# An antibody Fv against a bacterial DUF4258 protein

How can an antibody cover exposed nonpolar side chains when acidic and basic groups lie right beside them? This largely helical site on a bacterial DUF4258 domain-containing protein poses that problem: shielding hydrocarbon from water is favorable, but taking water from a charge is costly. All structures and outcomes here are computed predictions, untested by experiment.

Target: MKCSQYFLSTRQRPDRQAIALEWIEEVVDHPEHRLHQSDGRLRLWARVPQAEGRWLRVVLLEDGETVHNAFFDRSFRP

Starting Fv: VH: QVQLQQSGAELVRPGTSVKMSCKAAGYRFTYHNIGWIKQRPGHGLEWIGDILTLFDVINYNEKFKVKATLTADTSSVTAYMQLSSLTSEDSAIYYCTRGTPSRGFYWGQGTLVTVSA VL: DIVMTQSPSSLAMSVGQKVTLSCKSSQSLFFSKDGRKYLAWYQQKPGQSPKMLVYFASTRDSGVPDRFIGSGSGTDFTLTISSVQAEDLADYFCQQGASSPYTFGAGTKLELK

Here is the predicted structure of the unmutated complex.
Amino acid sequence: MKCSQYFLSTRQRPDRQAIALEWIEEVVDHPEHRLHQSDGRLRLWARVPQAEGRWLRVVLLEDGETVHNAFFDRSFRP
Amino acid sequence: QVQLQQSGAELVRPGTSVKMSCKAAGYRFTYHNIGWIKQRPGHGLEWIGDILTLFDVINYNEKFKVKATLTADTSSVTAYMQLSSLTSEDSAIYYCTRGTPSRGFYWGQGTLVTVSA
Amino acid sequence: DIVMTQSPSSLAMSVGQKVTLSCKSSQSLFFSKDGRKYLAWYQQKPGQSPKMLVYFASTRDSGVPDRFIGSGSGTDFTLTISSVQAEDLADYFCQQGASSPYTFGAGTKLELK
């Protein structure tokens, strides 16, 4: 799994530590929803059963494979 | 199932170093932090630090940054901790852990280190 | 550093009694962006390594009996054992995961009468 320096530098936050890398990989491999951002990045969402079914957003860079951000998206409405 | 198997007890002299191991099984080794925790009677539990080999990230409790060195070998699926310049204060049980401080820990069986003159 | 204070330091109980263990943190363990409380509880039986009971203050780990109930908010947390069993003889520790260095309470020793 490739990641950006931003992802790596924010990994120490408690809310980010709580997100298993397997969950991020699962969202990347099997997204339930996706959206292209205007800057060329890709937003992916899927529910995480191990986290009460919360929606996990993963943001990929324009290469479509480098993980830039991942967090539980409390505002997401599919 | 998560299994963490730690190396056996160590009886060592002051001023020397000791290196202990933590072999992982039953999960993706590079995707999980391997942490280390010290337990002494009267001093409770102390988080030493952790290592995430996927990104080569090592985090230390500042208290232990000089005392402890964390490494890992992905080919043998083993994490290591070396303690340097041993004193009686280093006599303790040392646990390796899987998980993170924010999500909680799953613990190995512990390695007893006894520093004796 | 976040100081974790547990009370009581020890407690003797009979099988079937309800036990409430206290853990207080010197700073809030609540993170508003994800709505979580970064507090875990561990059980350590004599001669064994710790075992996680609860994470996120109230989420029971897989395989942990329903009698173990974590609750609390901000700086005040409890672990309740609704009906103590003989096998619950152990030390109980709380741990904060909100800020490095991550810290543990001194523990509560649960003894059976």

Numbering is sequential along each chain. HC and LC mark the binder's heavy and light chains, and residues without a prefix belong to the target. Each round is compared with the working design, the best so far.

## CDR-H3 and the helical face

Q: In round 1, would HC R103V strengthen the binder's grip?

A: Yes, predicted binding strengthens. The arginine only grazes A18, whereas valine rests against it. A compact nonpolar group probably suits that methyl side chain better than a long, charged one. Hydrogen bonds from HC S102 to the P14 and A18 backbones are lost, but the substitution is kept.

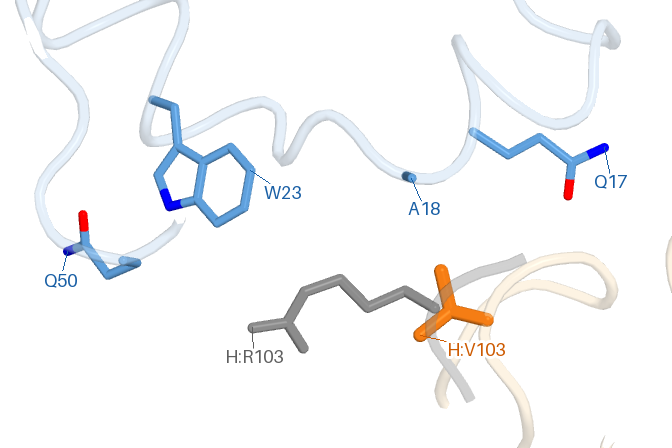
HC R103V near Q17, A18, W23 and Q50, with the old side chain gray, the new one orange and target residues blue. Only one of the repeated predictions is pictured each time, with dashes for its possible hydrogen bonds; the discussion ignores those that don't recur across predictions.

## The CDR1 loops and the charged patch

Q: In round 2, does HC I34V/LC K33S improve on the working design?

A: Yes, modelled binding improves. Serine removes a positive charge near R13 and R74 and hydrogen-bonds to D15. HC 34, in CDR-H1, has no stable target contact before or after. Neither substitution can be credited alone, and both carry forward.

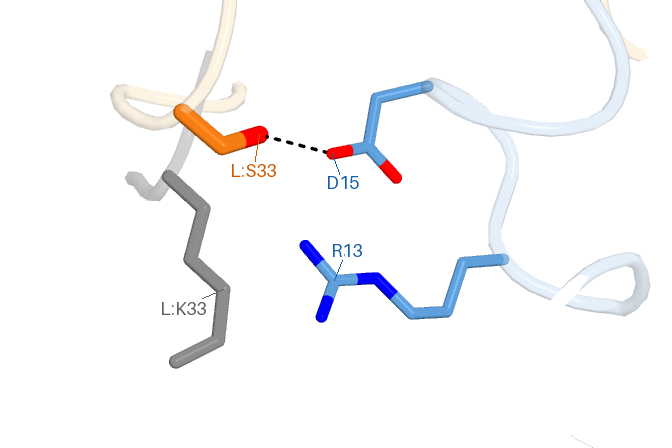
LC K33S beside R13 and D15.

Q: In round 3, is LC S33Y/D34Y predicted to strengthen or weaken binding?

A: It is predicted to weaken it greatly. LC Y33 lies against R74 and loses the bond to D15, while LC Y34 touches D15, F72 and R74. Despite the added contact, the rings may be too bulky for this part of CDR-L1. Both are discarded.

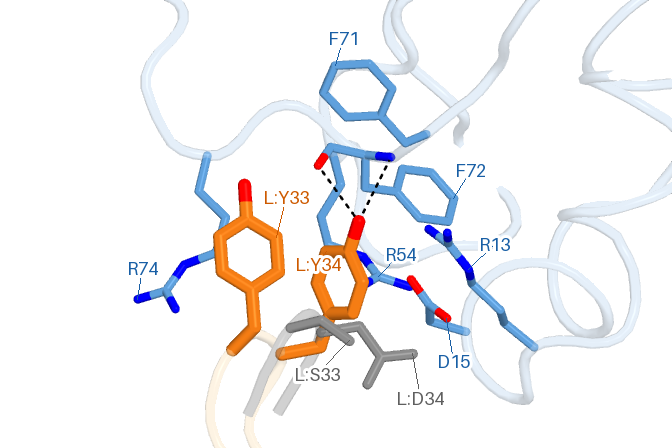
LC S33Y/D34Y among D15, R54, F72 and R74.

Q: Would round 4's LC D34E/R36D tighten the grip?

A: No, the predicted grip is far weaker, and the pair is dropped. LC D36 turns repulsion from R54 into a salt bridge but gives up the bridge to E52. LC E34 brings its charge close to D15, where aspartate simply nestles. Fixing one charge conflict seems to come at the price of another.

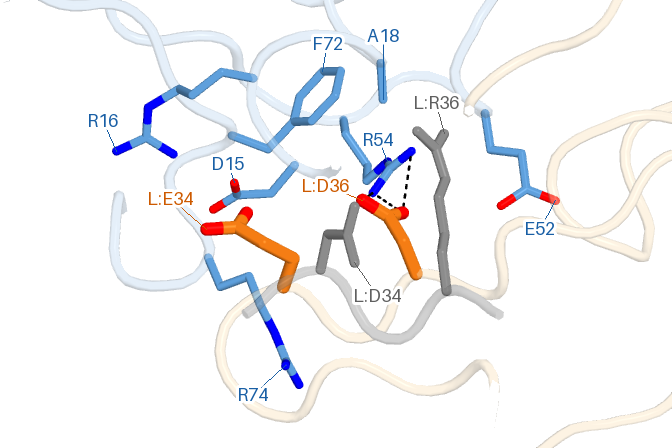
LC D34E/R36D near D15, E52 and R54.

## CDR-H3 and the surrounding loops

Q: Does round 5's HC T100P/S102A bind better than the working design?

A: Yes, computed binding improves, and both substitutions stay. Proline settles onto Q17, which threonine only brushes. Alanine loses serine's hydrogen bond to the P14 backbone, but still covers P14 and Q17 and bonds to Q17 through its own backbone. A stiffer, closer-fitting loop may explain the gain.

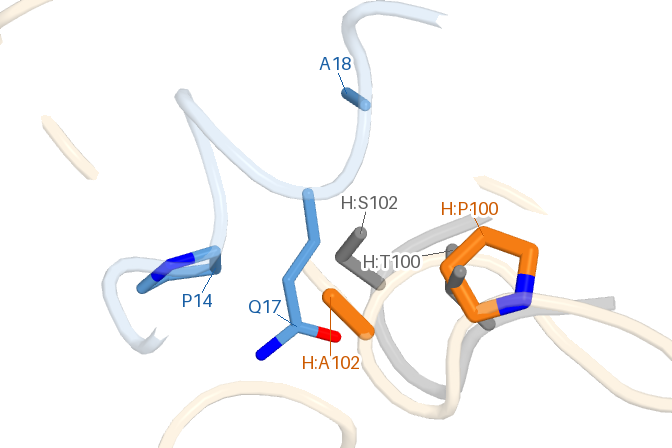
HC T100P/S102A against P14, Q17 and A18.

Q: In round 6, should HC N33P/LC D61E strengthen or weaken binding?

A: It is predicted to strengthen it, and both join the working design. Neither position, in CDR-H1 and CDR-L2 respectively, holds a lasting target contact before or after, so the contacts leave this gain unexplained.

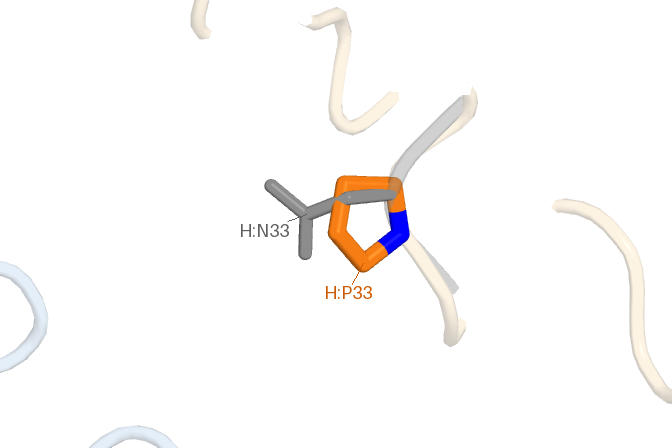
HC N33P, with no target residue close enough to draw.

Q: Would HC A102Y/LC Y38F strengthen the grip in round 7?

A: No, modelled binding weakens sharply, so neither is kept. HC Y102 touches A18 in place of P14 and Q17 and loses the backbone bond to Q17. LC F38 extends its contact from P14 to D15 and A18. The large CDR-H3 ring may disturb a close fit, though its effect is not isolated.

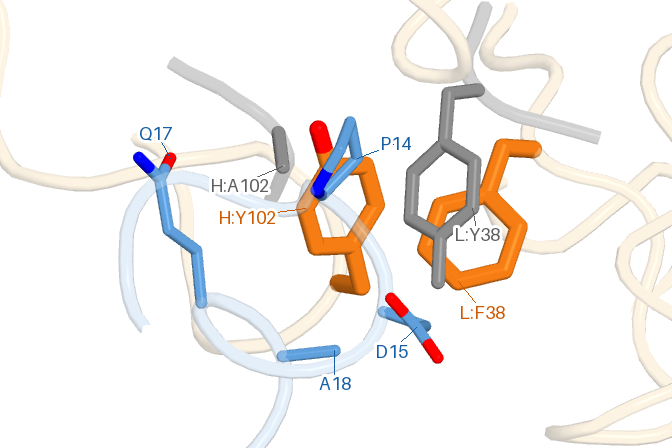
HC A102Y/LC Y38F around P14, D15, Q17 and A18.

## Light-chain loops and CDR-H1

Q: Compared with the working design, does round 8's LC S33K/G35Q improve binding?

A: No, predicted binding is on a par, and the pair is not adopted. Lysine loses the hydrogen bonds to D15 and R74, and glutamine loses glycine's faint contact with R74. Those bonds may matter little, or a new contact between LC F31 and D15 may compensate.

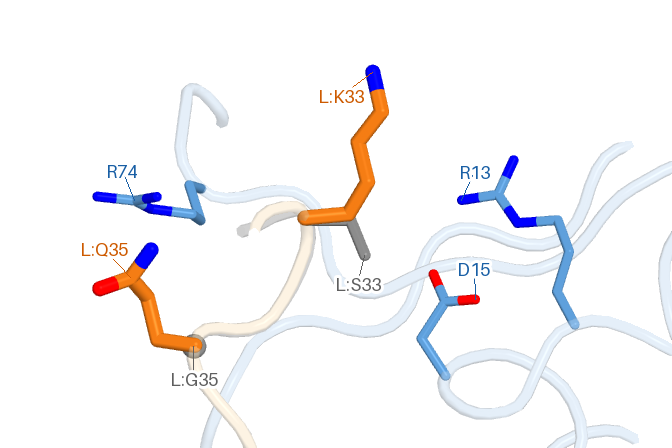
LC S33K/G35Q near R13, D15 and R74.

Q: Is round 9's HC Y31N/LC Y102G expected to help or hurt binding?

A: It is expected to hurt it severely, and is rejected. The variant cannot be placed reliably on the target, so its contacts are unknown. In the working design, HC Y31 covers M1, L21, E22 and E25 and hydrogen-bonds to E25, while LC Y102 in CDR-L3 bonds to Q17. Removing both tyrosines plausibly strips away important support.

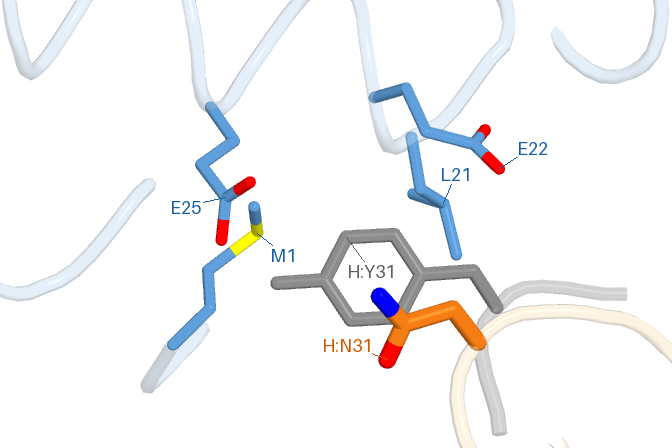
HC Y31N laid onto the earlier design's pose, near M1, L21, E22 and E25.

Q: In round 10, would LC F56Y/A98L give a firmer hold?

A: No, the computed hold stays roughly where it is, and neither is retained. In CDR-L2, tyrosine meets A18 more loosely than phenylalanine does. In CDR-L3, leucine only skims P14, as alanine does, so its extra bulk apparently finds little to cover.

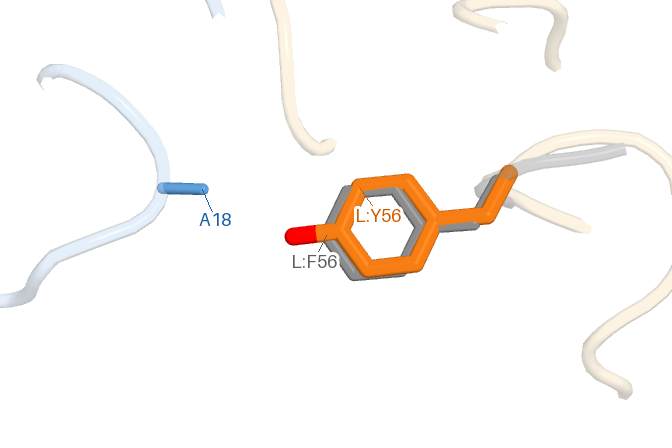
LC F56Y beside A18.

Q: Does LC S33G/G97L improve on the working design in round 11?

A: No, predicted binding declines steeply, and both are dropped. LC G33 loses the bonds to D15 and R74, and LC L97 hardly reaches P14. HC A102 also loses its backbone bond to Q17. Since round 8 tolerates losing the LC 33 bonds, altered loop shape or flexibility seems a likelier cause.

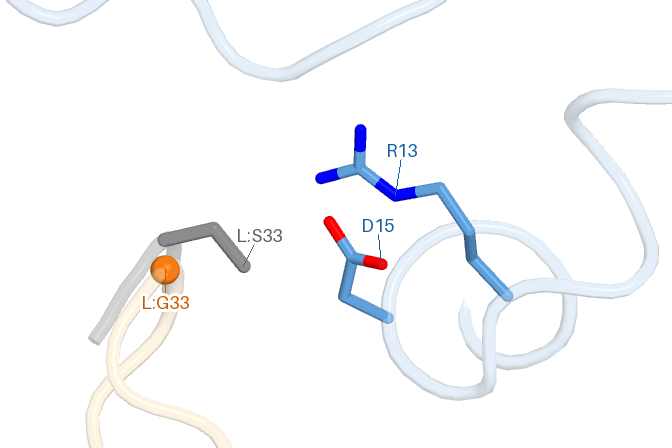
LC S33G near R13 and D15.

## Around P14, D15 and Q17

Q: In round 12, is HC A102Y/LC R36Q predicted to strengthen or weaken binding?

A: It is predicted to weaken it greatly, and is set aside. Glutamine removes the like charge near R54 but makes no lasting contact. Tyrosine touches P14, Q17 and A18, yet the backbone bond to Q17 disappears, as does HC P100's contact there. Together with round 7, this suggests that HC 102 has little room for a ring.

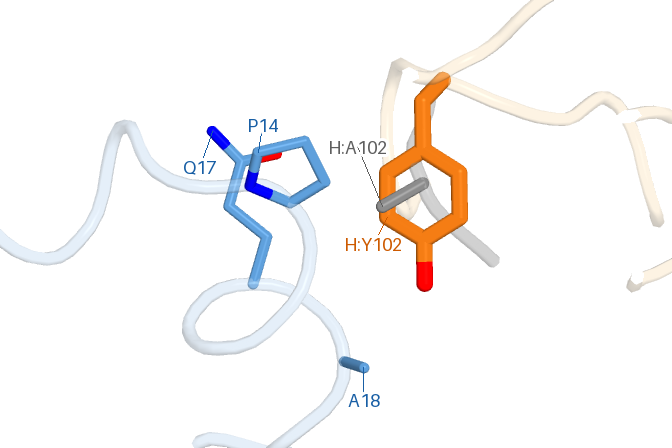
HC A102Y against P14, Q17 and A18.

Q: Would LC D34S alone strengthen the grip in round 13?

A: No, modelled binding is about the same, and aspartate stays. Serine keeps only a glancing contact with D15, so neither aspartate's closer packing nor its charge appears essential.

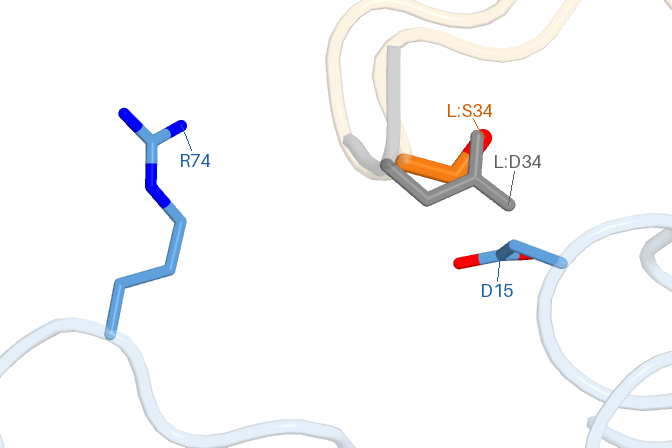
LC D34S near D15 and R74.

Q: Does round 14's HC P101R/LC D34E bind better than the working design?

A: No, computed binding falls far behind, and neither is kept. Arginine bonds to Q12 and lies against Q17, which proline scarcely meets. Glutamate stays on D15 and adds a salt bridge to R54. These gains do not explain the decline; losing proline's rigidity or the LC S33 backbone bond to R74 might contribute.

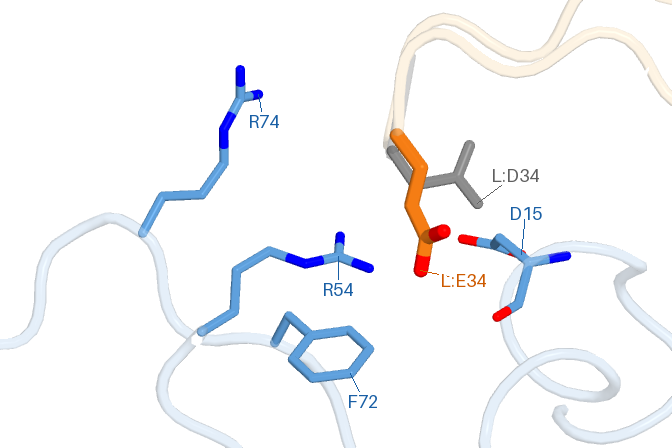
LC D34E among D15, R54, F72 and R74.

## CDR-L1 and the heavy-chain loops

Q: Should round 15's HC H32Y/LC S33K strengthen or weaken binding?

A: Neither; predicted binding stays about the same, and the working design stands. Tyrosine reproduces histidine's packing and hydrogen bond at E22, suggesting that either polar ring serves. Lysine again gives up the bonds to D15 and R74.

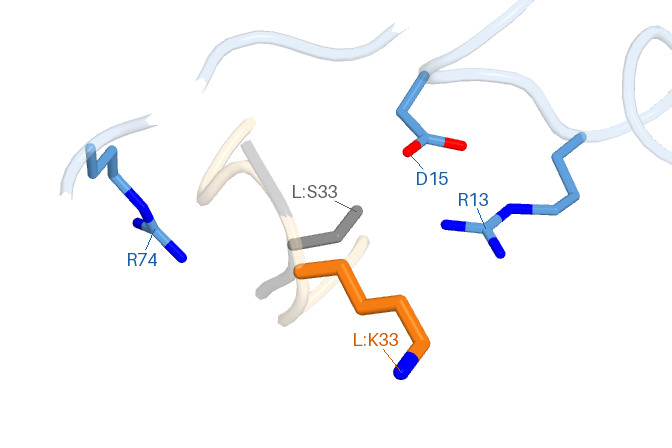
LC S33K beside R13, D15 and R74.

Q: Would HC P100T/LC S33K tighten the grip in round 16?

A: No, the predicted grip weakens, and the pair is discarded. Threonine still rests on Q17, while lysine keeps the backbone bond to R74 but loses the bond to D15. Because this lysine is tolerated in rounds 8 and 15, suspicion falls on losing proline's restraint on CDR-H3, without proof.

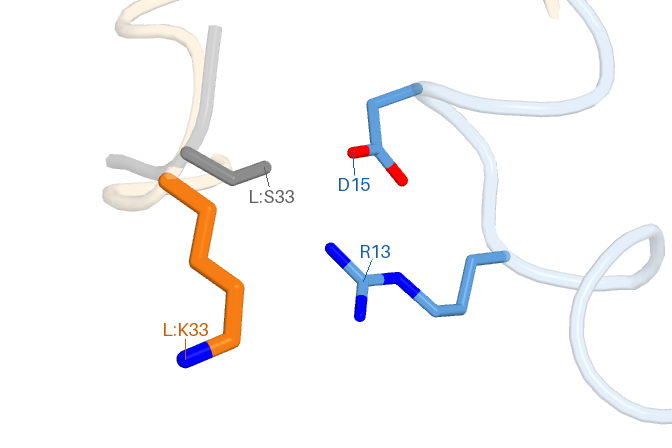
LC S33K near R13 and D15.

Q: In round 17, does LC R36A/Y38R improve on the working design?

A: No, modelled binding declines drastically, and both are rejected. No reliable pose emerges to show new contacts. Alanine removes a positive charge near R54, but arginine introduces another in place of the ring covering P14, probably a poor match for that nonpolar surface.

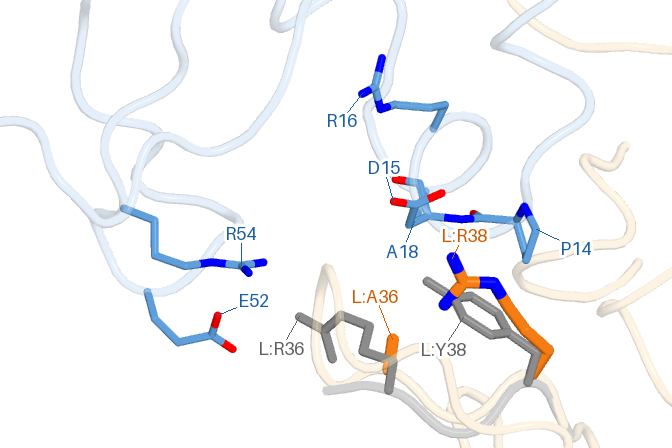
LC R36A/Y38R laid onto the earlier design's pose, near P14, D15, E52 and R54.

Q: Is round 18's HC V103I expected to strengthen or weaken binding?

A: Neither; expected binding is about level, so valine remains. Both branched side chains sit against A18, and the extra carbon brings no evident benefit.

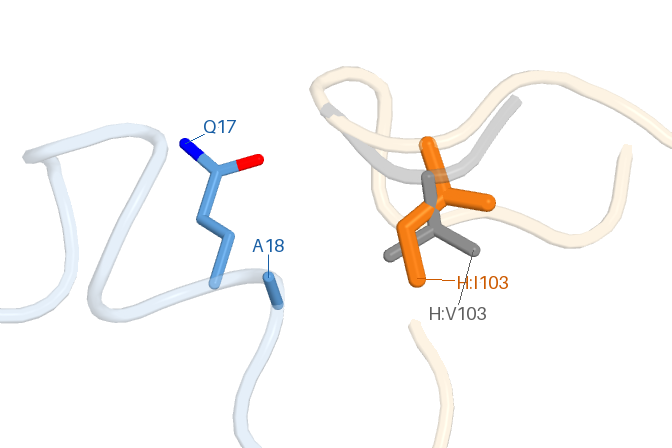
HC V103I beside Q17 and A18.

## The whole interface

The best design comes from round 6 and carries HC N33P/I34V/T100P/S102A/R103V and LC K33S/D61E. It is predicted to bind far better than the start, with a confidently modelled interface.

Final Fv: VH: QVQLQQSGAELVRPGTSVKMSCKAAGYRFTYHPVGWIKQRPGHGLEWIGDILTLFDVINYNEKFKVKATLTADTSSVTAYMQLSSLTSEDSAIYYCTRGPPAVGFYWGQGTLVTVSA VL: DIVMTQSPSSLAMSVGQKVTLSCKSSQSLFFSSDGRKYLAWYQQKPGQSPKMLVYFASTRESGVPDRFIGSGSGTDFTLTISSVQAEDLADYFCQQGASSPYTFGAGTKLELK

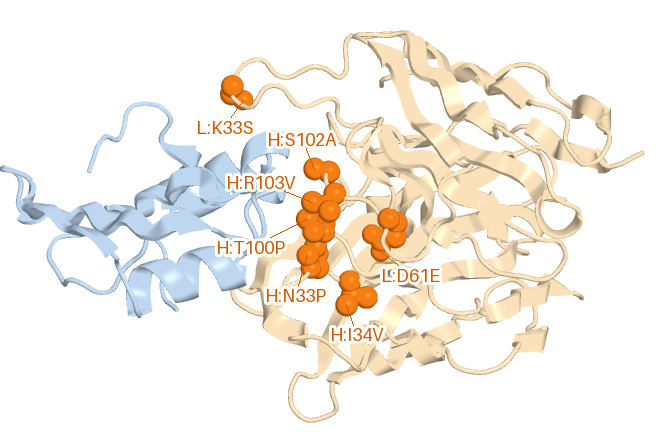
The final complex, with the target pale blue, the binder pale orange and side chains that differ from the start as orange spheres.

The predictions favor a compact, largely nonpolar CDR-H3 against P14, Q17 and A18: proline at HC 100, a small residue at HC 102, and valine or isoleucine at HC 103. Aromatic residues carry much of the rest. HC Y31 and a polar ring at HC 32 meet the patch around E22, LC F31 and LC Y38 cover P14, and LC Y102 bonds to Q17. HC F55, never varied, covers the nonpolar patch around F7, L8 and L21.

Near D15, the predictions accept serine or lysine at LC 33 and aspartate or serine at LC 34. On the evidence of paired substitutions, they disfavor tyrosine at HC 102, glutamate or tyrosine at LC 34, arginine at HC 101 or LC 38, and losing HC Y31 together with LC Y102. Extra contacts, even salt bridges, are not enough by themselves to improve predicted binding.